Designing a nanobody against the sulfur carrier subunit of Enterococcus molybdopterin synthase

Target sequence: MKVTVKLFGPLREQITDEAVCILTEKVDRKIILQAMQKAYPLYTKEIASCSTAVDQCFVDEIPVVITAASEIALIPPVSGG

Starting nanobody sequence: QVQLQESGGGLVQAGDSLRLSCTTSGSTSSILATGWFRQAPGEEREFGASISRNGGTSYADSVKGRFTISRDNAKNTVYLQMNSLKAEDTAVYYCAALARIGSPVGRARNYWGQGTQVTVSS

Folding the sequences together gives this model.
């Protein structure tokens, strides 16, 4: 299904605020990041470093079910010193 | 809207260096990033290196320290300097660009070259 993914930090600045990608109904962090890397392969490394959230809850290894109305976000790591 | 032309591939020996070129044409002012991917036979195309409009660079771990991406804006050309080549670097190398399309939506599209063969013999 087509979903909208909100981008933040350098991804937002360099690409767009929101991206459209195709996801399955059941997703985890790996699935979301792989779909985004397929859509934006030139940002493969930057995307790999992001956390993922669905409806303001972080998603890691435990899958969640999404709909076209779900709010998905890629959250880049804060820059360290 | 953007066209990409790779050159510089060939047959070399392990340990050799090779420089690939990617010349862009068309709506080049819309390009957000340009980079190189490679595909060995029977494998999926994999990320190698990228350079963004602001000059930031990114490298796959397998090539970091050996490959250097650079850009000459006057020639609309992006280079991949490949040093210390290994047999596992044998692949078709593709140039790609991400470019903005349309004005009302912040959409971007990937554009791909046709590829150039790099073969590294032992």
């Amino acid at each position: 299904m087509k979903v909208t993914v909100k981008l933040f930090g350098p991804l937002r600045e360099q690409i767009t605020d929101e991206a459209v990608c195709i996801l399955t109904e059941k997703v985890d962090r790996k699935i979301i990041l792989q779909a985004m890397q397929k859509a934006y392969p030139l940002y493969t490394k930057e995307i790999a470093s992001c956390s993922t959230a669905v409806d303001q809850c972080f998603v890691d290894e435990i899958p969640v079910v999404i709909t076209a109305a779900s709010e998905i976000a890629l959250i880049p790591p804060v820059s360290g010193g | 809207q953007v066209q990409l032309q790779e050159s510089g591939g060939g047959l070399v020996q392990a340990g050799d260096s090779l420089r690939l070129s990617c010349t862009t044409s068309g709506s080049t002012s819309s390009i957000l990033a340009t980079g190189w991917f490679r595909q060995a036979p029977g494998e999926e195309r994999e990320f190698g290196a990228s350079i963004s409009r602001n000059g930031g660079t990114s490298y796959a771990d397998s090539v970091k320290g050996r490959f250097t991406i650079s850009r000459d804006n006057a020639k609309n050309t992006v280079y991949l300097q490949m040093n210390s080549l290994k047999a596992e670097d044998t692949a078709v190398y593709y140039c790609a660009a991400l470019a903005r399309i349309g004005s009302p939506v912040g959409r971007a599209r990937n554009y791909w070259g046709q590829g150039t063969q790099v073969t590294v013999s032992s």

The target was the sulfur carrier subunit of molybdopterin synthase from Enterococcus, and the binder was a 122-residue nanobody (VHH). Residues are numbered sequentially along each chain, not by an antibody scheme. All structures and binding effects here were computed, and none was measured.

The site centred on the target's Ala39 to Glu46, a loop with helical residues on either side, and extended to Ile15 and Thr16. At the start, the binder's Ala33, Phe37, Phe47, Leu98 and Trp112 lay against a largely hydrophobic patch around the target's Tyr40, Pro41, Leu42 and Tyr43. The binder's Ser50, Arg100, Gly106 and Asn110 supplied hydrogen bonds, and its Asp61 formed a salt bridge with the target's Lys45. Each mutant was made from, and compared with, the best design so far, called the template.

1. With G106W/N110W installed, the nanobody was predicted to be a far inferior binder. In CDR3, Gly106 had made a backbone hydrogen bond to the target's Thr16, while Asn110 had bonded to the backbone of the target's Ala39 and rested on Pro41. The mutant could not be placed reliably, perhaps because one or both bulky indoles did not fit.

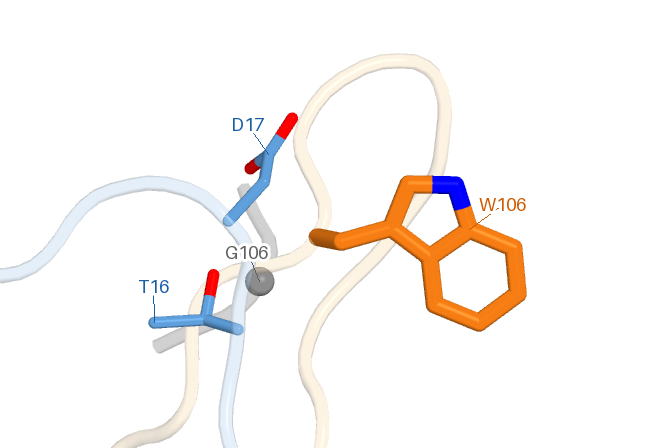
G106W beside the target's Thr16 and Asp17, with the old side chain in gray, the new one in orange and target residues in blue. Only one of the repeated predictions is pictured each time, with dashes for its possible hydrogen bonds; a bond that most other predictions lack is treated as absent in the text.

2. L32K/S58L amounted to a large downgrade in predicted binding. Leu32 in CDR1 had only grazed the target's Gln14, Ile15 and Tyr43, and Ser58 in CDR2 its Lys45 and Glu46. No dependable binding arrangement emerged, which such light contacts did little to explain.

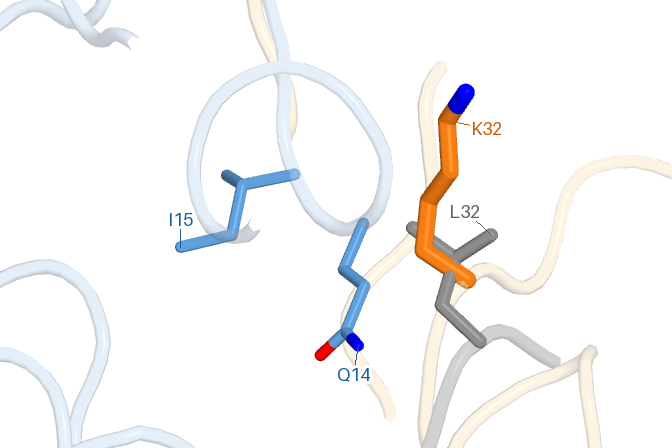
L32K beside the target's Gln14 and Ile15.

3. As far as modelled binding went, G35I/G106P was highly detrimental. Gly35 in CDR1 had brushed the target's Leu42, and Gly106 had bonded to its Thr16. The nanobody now sat differently, with Ile35 against the target's Thr67 and Pro106 making a backbone hydrogen bond to its Phe58. Added bulk or a stiffer CDR3 may have disfavored the original fit.

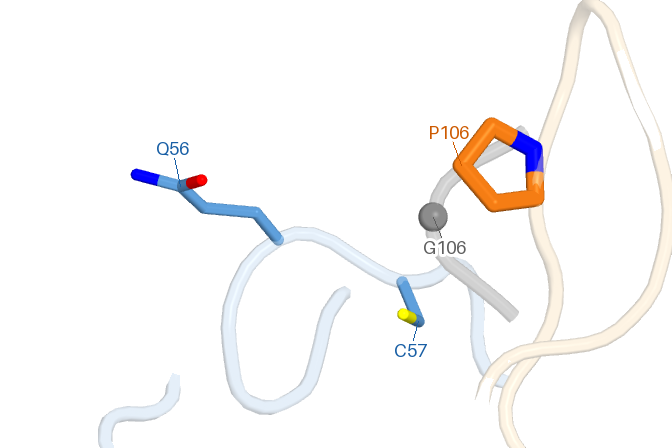
G106P with the target's Gln56 and Cys57, the old binder laid onto the new pose.

4. As a result of S50R, predicted affinity increased. Ser50 in CDR2 had touched the target's Leu42 and hydrogen-bonded to its backbone. Arginine kept both contacts, lay along the target's Tyr43 and formed a salt bridge with Glu46, so its long stem and charged tip each found a partner. The binder's Ser52 and Ser58 also gained hydrogen bonds to the target's Tyr43 and Glu46, respectively. These gains apparently outweighed the loss of Gly106's bond and of some packing by Ala33 and Phe47, as well as the binder's Lys64 approaching the like-charged target Lys45. This mutant became the template.

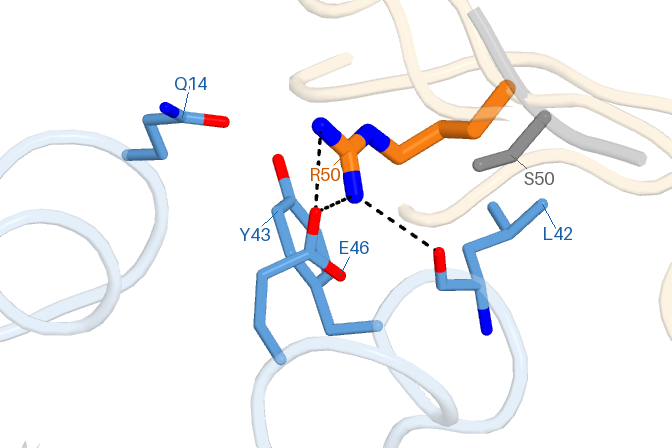
S50R among the target's Gln14, Leu42, Tyr43 and Glu46.

5. After R50W/N110I, the binder was expected to bind much more loosely, and it had no reliable placement. Tryptophan could not reproduce Arg50's salt bridge to the target's Glu46, and isoleucine lacked the amide with which Asn110 could bond to the target's Ala39. Either loss might have been responsible.

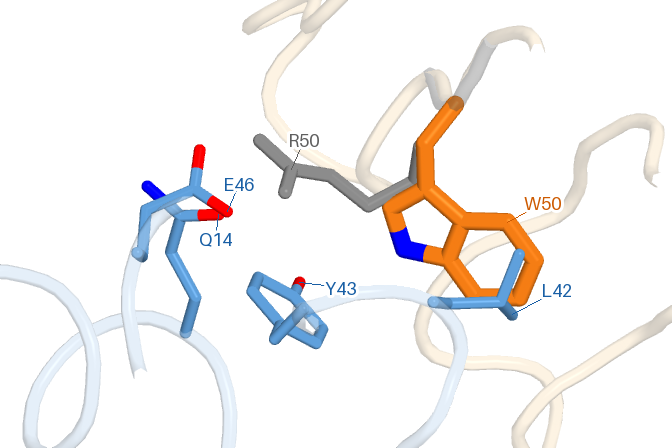
R50W laid onto the earlier design's pose, with the target's Gln14, Leu42, Tyr43 and Glu46.

6. The predicted binding outlook for G56R/A108L was positive. Neither Gly56 in CDR2 nor Ala108 in CDR3 had touched the target consistently. Arg56 now formed a salt bridge with the target's Glu13 and leaned on Gln14, while Leu108 settled against its Thr16 and Tyr40. Both longer side chains widened the interface, so the credit could not be assigned to either alone. Both entered the template.

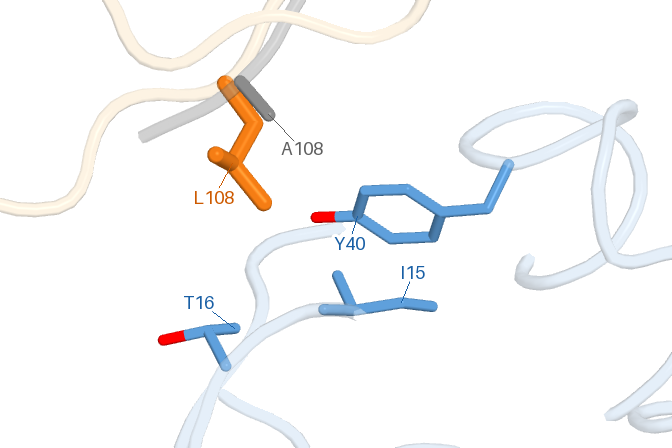
A108L beside the target's Ile15, Thr16 and Tyr40.

7. With R56S/P104G installed, the nanobody was modelled as a superior binder. Ser56 gave up the salt bridge to the target's Glu13 and only skimmed Gln14, and CDR3 position 104 had no lasting target contact as either proline or glycine. The contacts did not explain the gain, although the salt bridge was evidently dispensable in this combination. Both changes were carried forward.

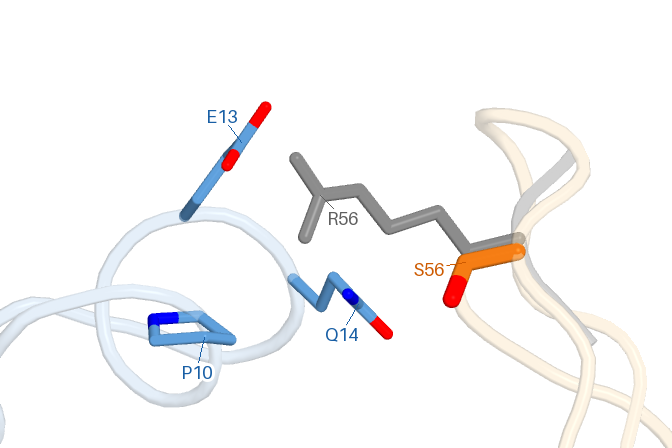
R56S near the target's Pro10, Glu13 and Gln14.

8. R50S/V105P was a downgrade to computed binding. In the template, Arg50 had by now also acquired a hydrogen bond to the target's Gln14. Serine retained only the Leu42 contacts, losing Gln14, Tyr43 and Glu46. CDR3 position 105 stayed marginal, near the target's Glu18 and Val20. The binder's Leu98 shifted from the target's Ile15 to Tyr43, and its Leu108 left Thr16. Losing arginine's reach was the likelier cause.

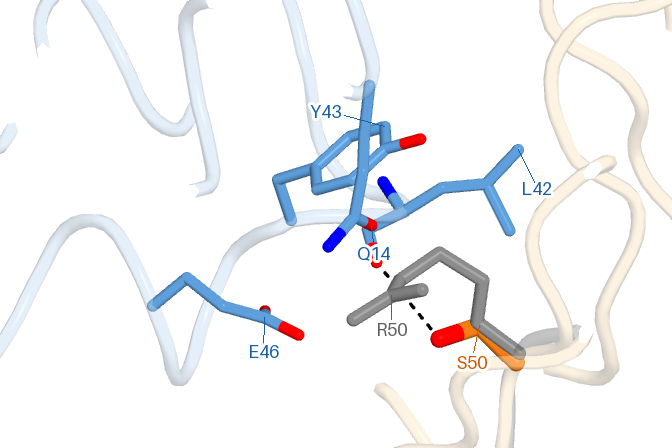
R50S among the target's Gln14, Leu42, Tyr43 and Glu46.

9. For predicted binding, Y59V was about neutral. This CDR2 residue bonded to the target's Lys45 through its backbone, which valine did as well as tyrosine, so the ring appeared to matter little. The binder's Val105 gained contact with the target's Glu18 without clear benefit. The template kept Tyr59.

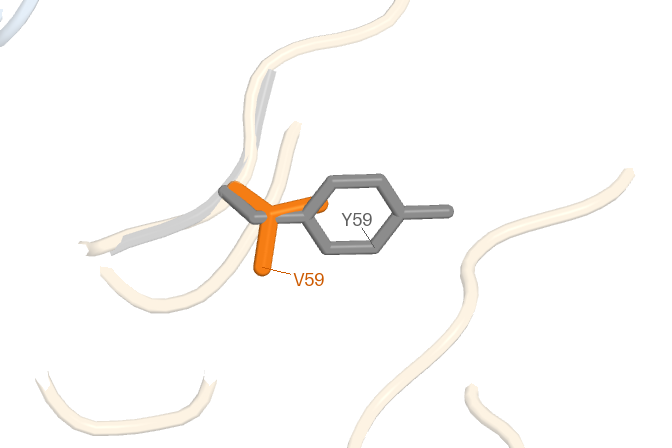
Y59V, with no target residue close enough to be drawn.

10. As a result of S58Q/L98R, predicted affinity fell sharply. Ser58 had hydrogen-bonded to the target's Glu46, and Leu98 in CDR3 had nestled against its Ile15 and Tyr40. The mutant found no convincing position on the target. A charge may have been unwelcome between those hydrophobic residues, or glutamine too long to replace serine.

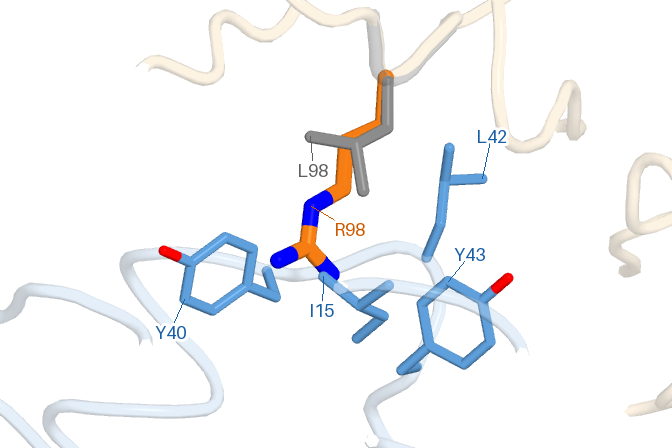
L98R laid onto the earlier design's pose, with the target's Ile15, Tyr40, Leu42 and Tyr43.

11. After S52I/R100N, the modelled binding was far looser. Ser52 in CDR2 had hydrogen-bonded to the target's Gln14 and Tyr43; isoleucine, lacking a hydroxyl, merely pressed against them. The shorter Asn100 in CDR3 lost Arg100's bond to the target's Thr16. The binder's Arg50 also let go of the target's Gln14, and its Leu98 moved from Ile15 to Tyr43. The thinner polar network probably explained the drop.

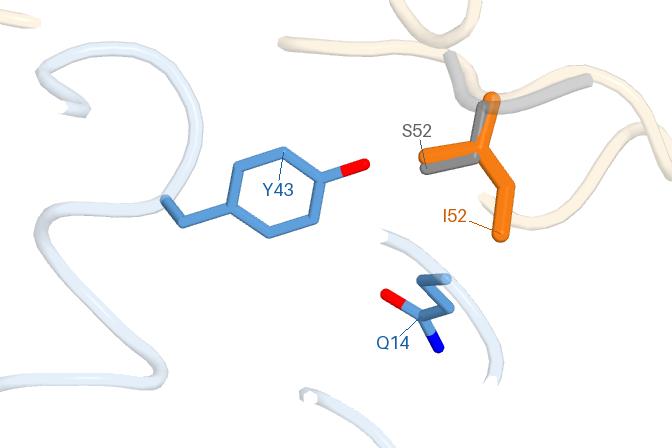
S52I beside the target's Gln14 and Tyr43.

12. The computed binding outlook for L98W/N110T was strongly negative, and no trustworthy complex was obtained. Tryptophan may have overfilled Leu98's place by the target's Ile15 and Tyr40. Threonine, though polar, may have been too short to inherit Asn110's bond to the target's Ala39.

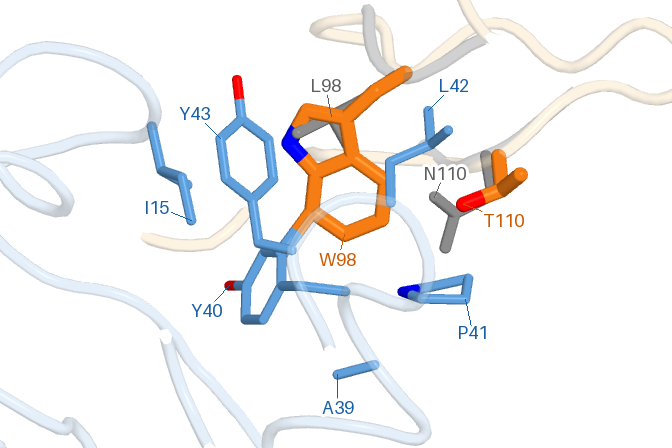
L98W/N110T with the target's Ile15, Ala39, Tyr40, Pro41, Leu42 and Tyr43.

13. With A33V/S58V installed, the nanobody was predicted to be a much poorer binder. Val33 in CDR1 added the target's Leu42 to alanine's contact with Tyr43, but Val58 could not keep serine's hydrogen bond to Glu46. The binder's Leu32, Phe47 and Arg50 lost their respective contacts with the target's Ile15, Thr44 and Gln14, although Val105 gained one with Glu18. Extra bulk may have nudged the surfaces out of register.

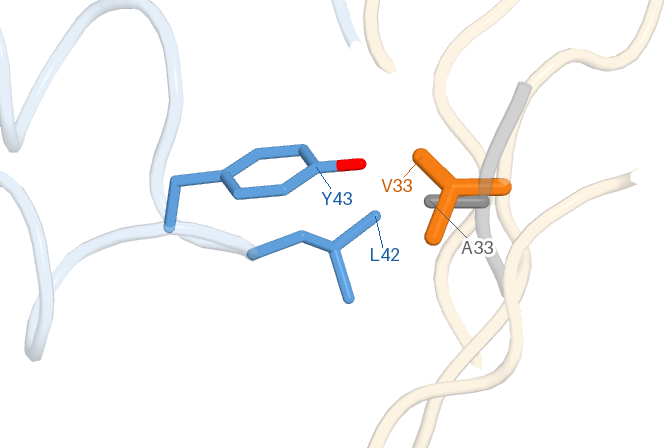
A33V beside the target's Leu42 and Tyr43.

14. R50V/A97E counted as a downgrade to predicted binding. Val50 still touched the target's Leu42 but lost arginine's hydrogen bonds, salt bridge and Tyr43 contact. Glu97 in CDR3, like alanine before it, hardly met the target's Leu42. The losses at position 50 offered the simplest explanation, though the new charge could have contributed.

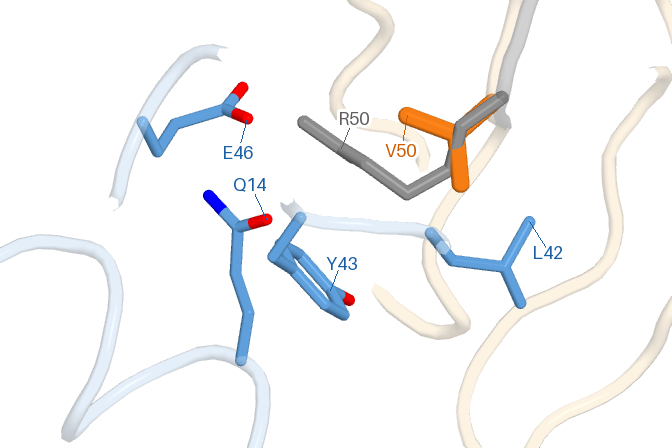
R50V among the target's Gln14, Leu42, Tyr43 and Glu46.

15. As far as computed binding went, S52G/L98Q was very detrimental. Glycine abandoned Ser52's bonds to the target's Gln14 and Tyr43, while the polar Gln98 kept leucine's contact with Tyr40 but not with Ile15. The binder's Leu32 and Leu108 also slipped off the target's Ile15 and Thr16, respectively, as Val105 met Val20. Both polar and hydrophobic anchoring seemed to suffer.

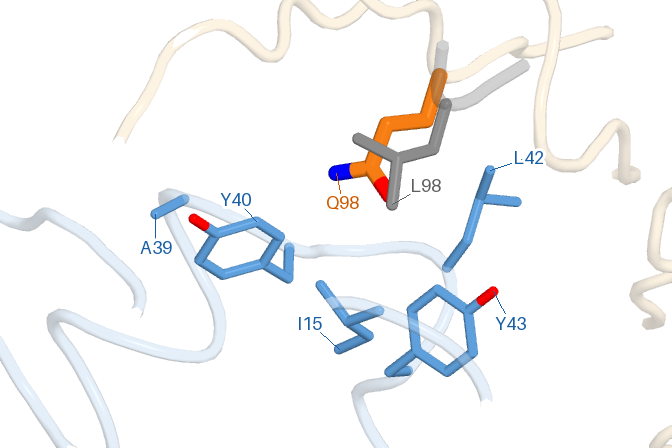
L98Q with the target's Ile15, Ala39, Tyr40, Leu42 and Tyr43.

16. As a result of L32M/R100Y, expected affinity decreased. Leu32 had rested on the target's Ile15, whereas the more flexible methionine only brushed it. Tyr100 exchanged arginine's hydrogen bond to the target's Thr16 for one to the backbone of Ile15. That replacement apparently did not make up for what the pair lost.

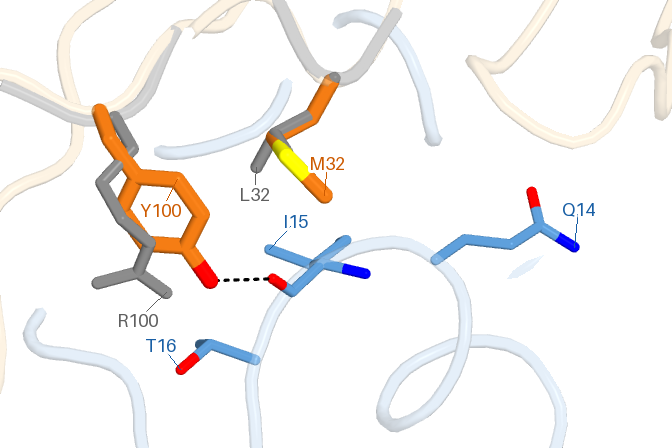
L32M/R100Y beside the target's Gln14, Ile15 and Thr16.

17. After L32V/L108V, the binder was predicted to bind more loosely. Val32 no longer reached the target's Ile15, and Val108 kept Tyr40 but lost Thr16. The binder's Arg50 lost its bond to the target's Gln14 and Ser52 its packing there, while Val105 picked up Glu18. Both valines remained hydrophobic, which suggested that length mattered at one position or both.

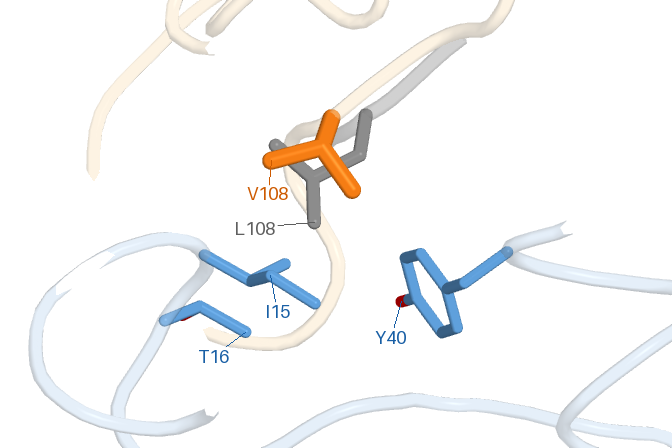
L108V beside the target's Ile15, Thr16 and Tyr40.

The best design was the template established by mutant 7, which differed from the start by S50R/G56S/P104G/A108L. Its predicted binding was far better than the starting nanobody's, and its interface was modelled with confidence.

Final sequence: QVQLQESGGGLVQAGDSLRLSCTTSGSTSSILATGWFRQAPGEEREFGARISRNGSTSYADSVKGRFTISRDNAKNTVYLQMNSLKAEDTAVYYCAALARIGSGVGRLRNYWGQGTQVTVSS

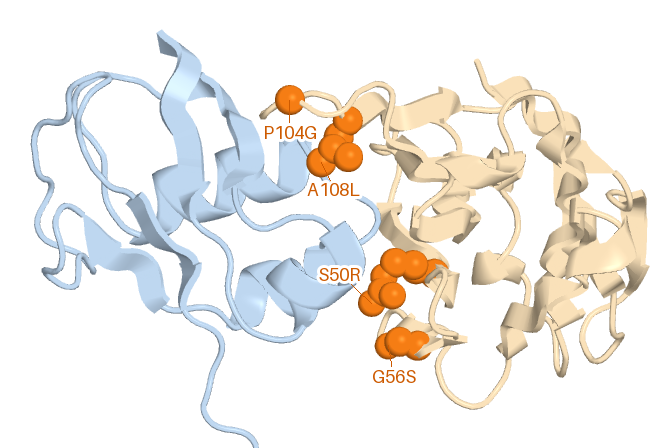
The whole final complex, with the target in pale blue, the binder in pale orange and the side chains that differ from the start as orange spheres.

The predictions favored a hydrophobic core bordered by well-placed polar groups. The binder's aromatic Phe37, Phe47 and Trp112, never varied, together covered the target's Pro41 and Leu42, and its Asp61 paired with Lys45. The clearest preference was for arginine at binder position 50, which spanned the target's Gln14, Leu42, Tyr43 and Glu46.

The other preferences were less certain because they came from paired changes. Leucines at binder positions 32, 98 and 108 suited the target's Ile15, Thr16 and Tyr40, with a small Ala33 against Tyr43. Serines at binder positions 52 and 58 offered short hydrogen-bonding groups to the target's Gln14, Tyr43 and Glu46, while the binder's Arg100 reached Thr16 and its Asn110 the backbone of Ala39. Position 59 accepted valine as well as tyrosine, and Ser56 and Gly104 were favored together for no evident reason.

The predictions argued against replacing Arg50, either of those two hydrogen-bonding serines or Asn110, against shortening the leucines, and against charged, polar or oversized residues at binder position 98.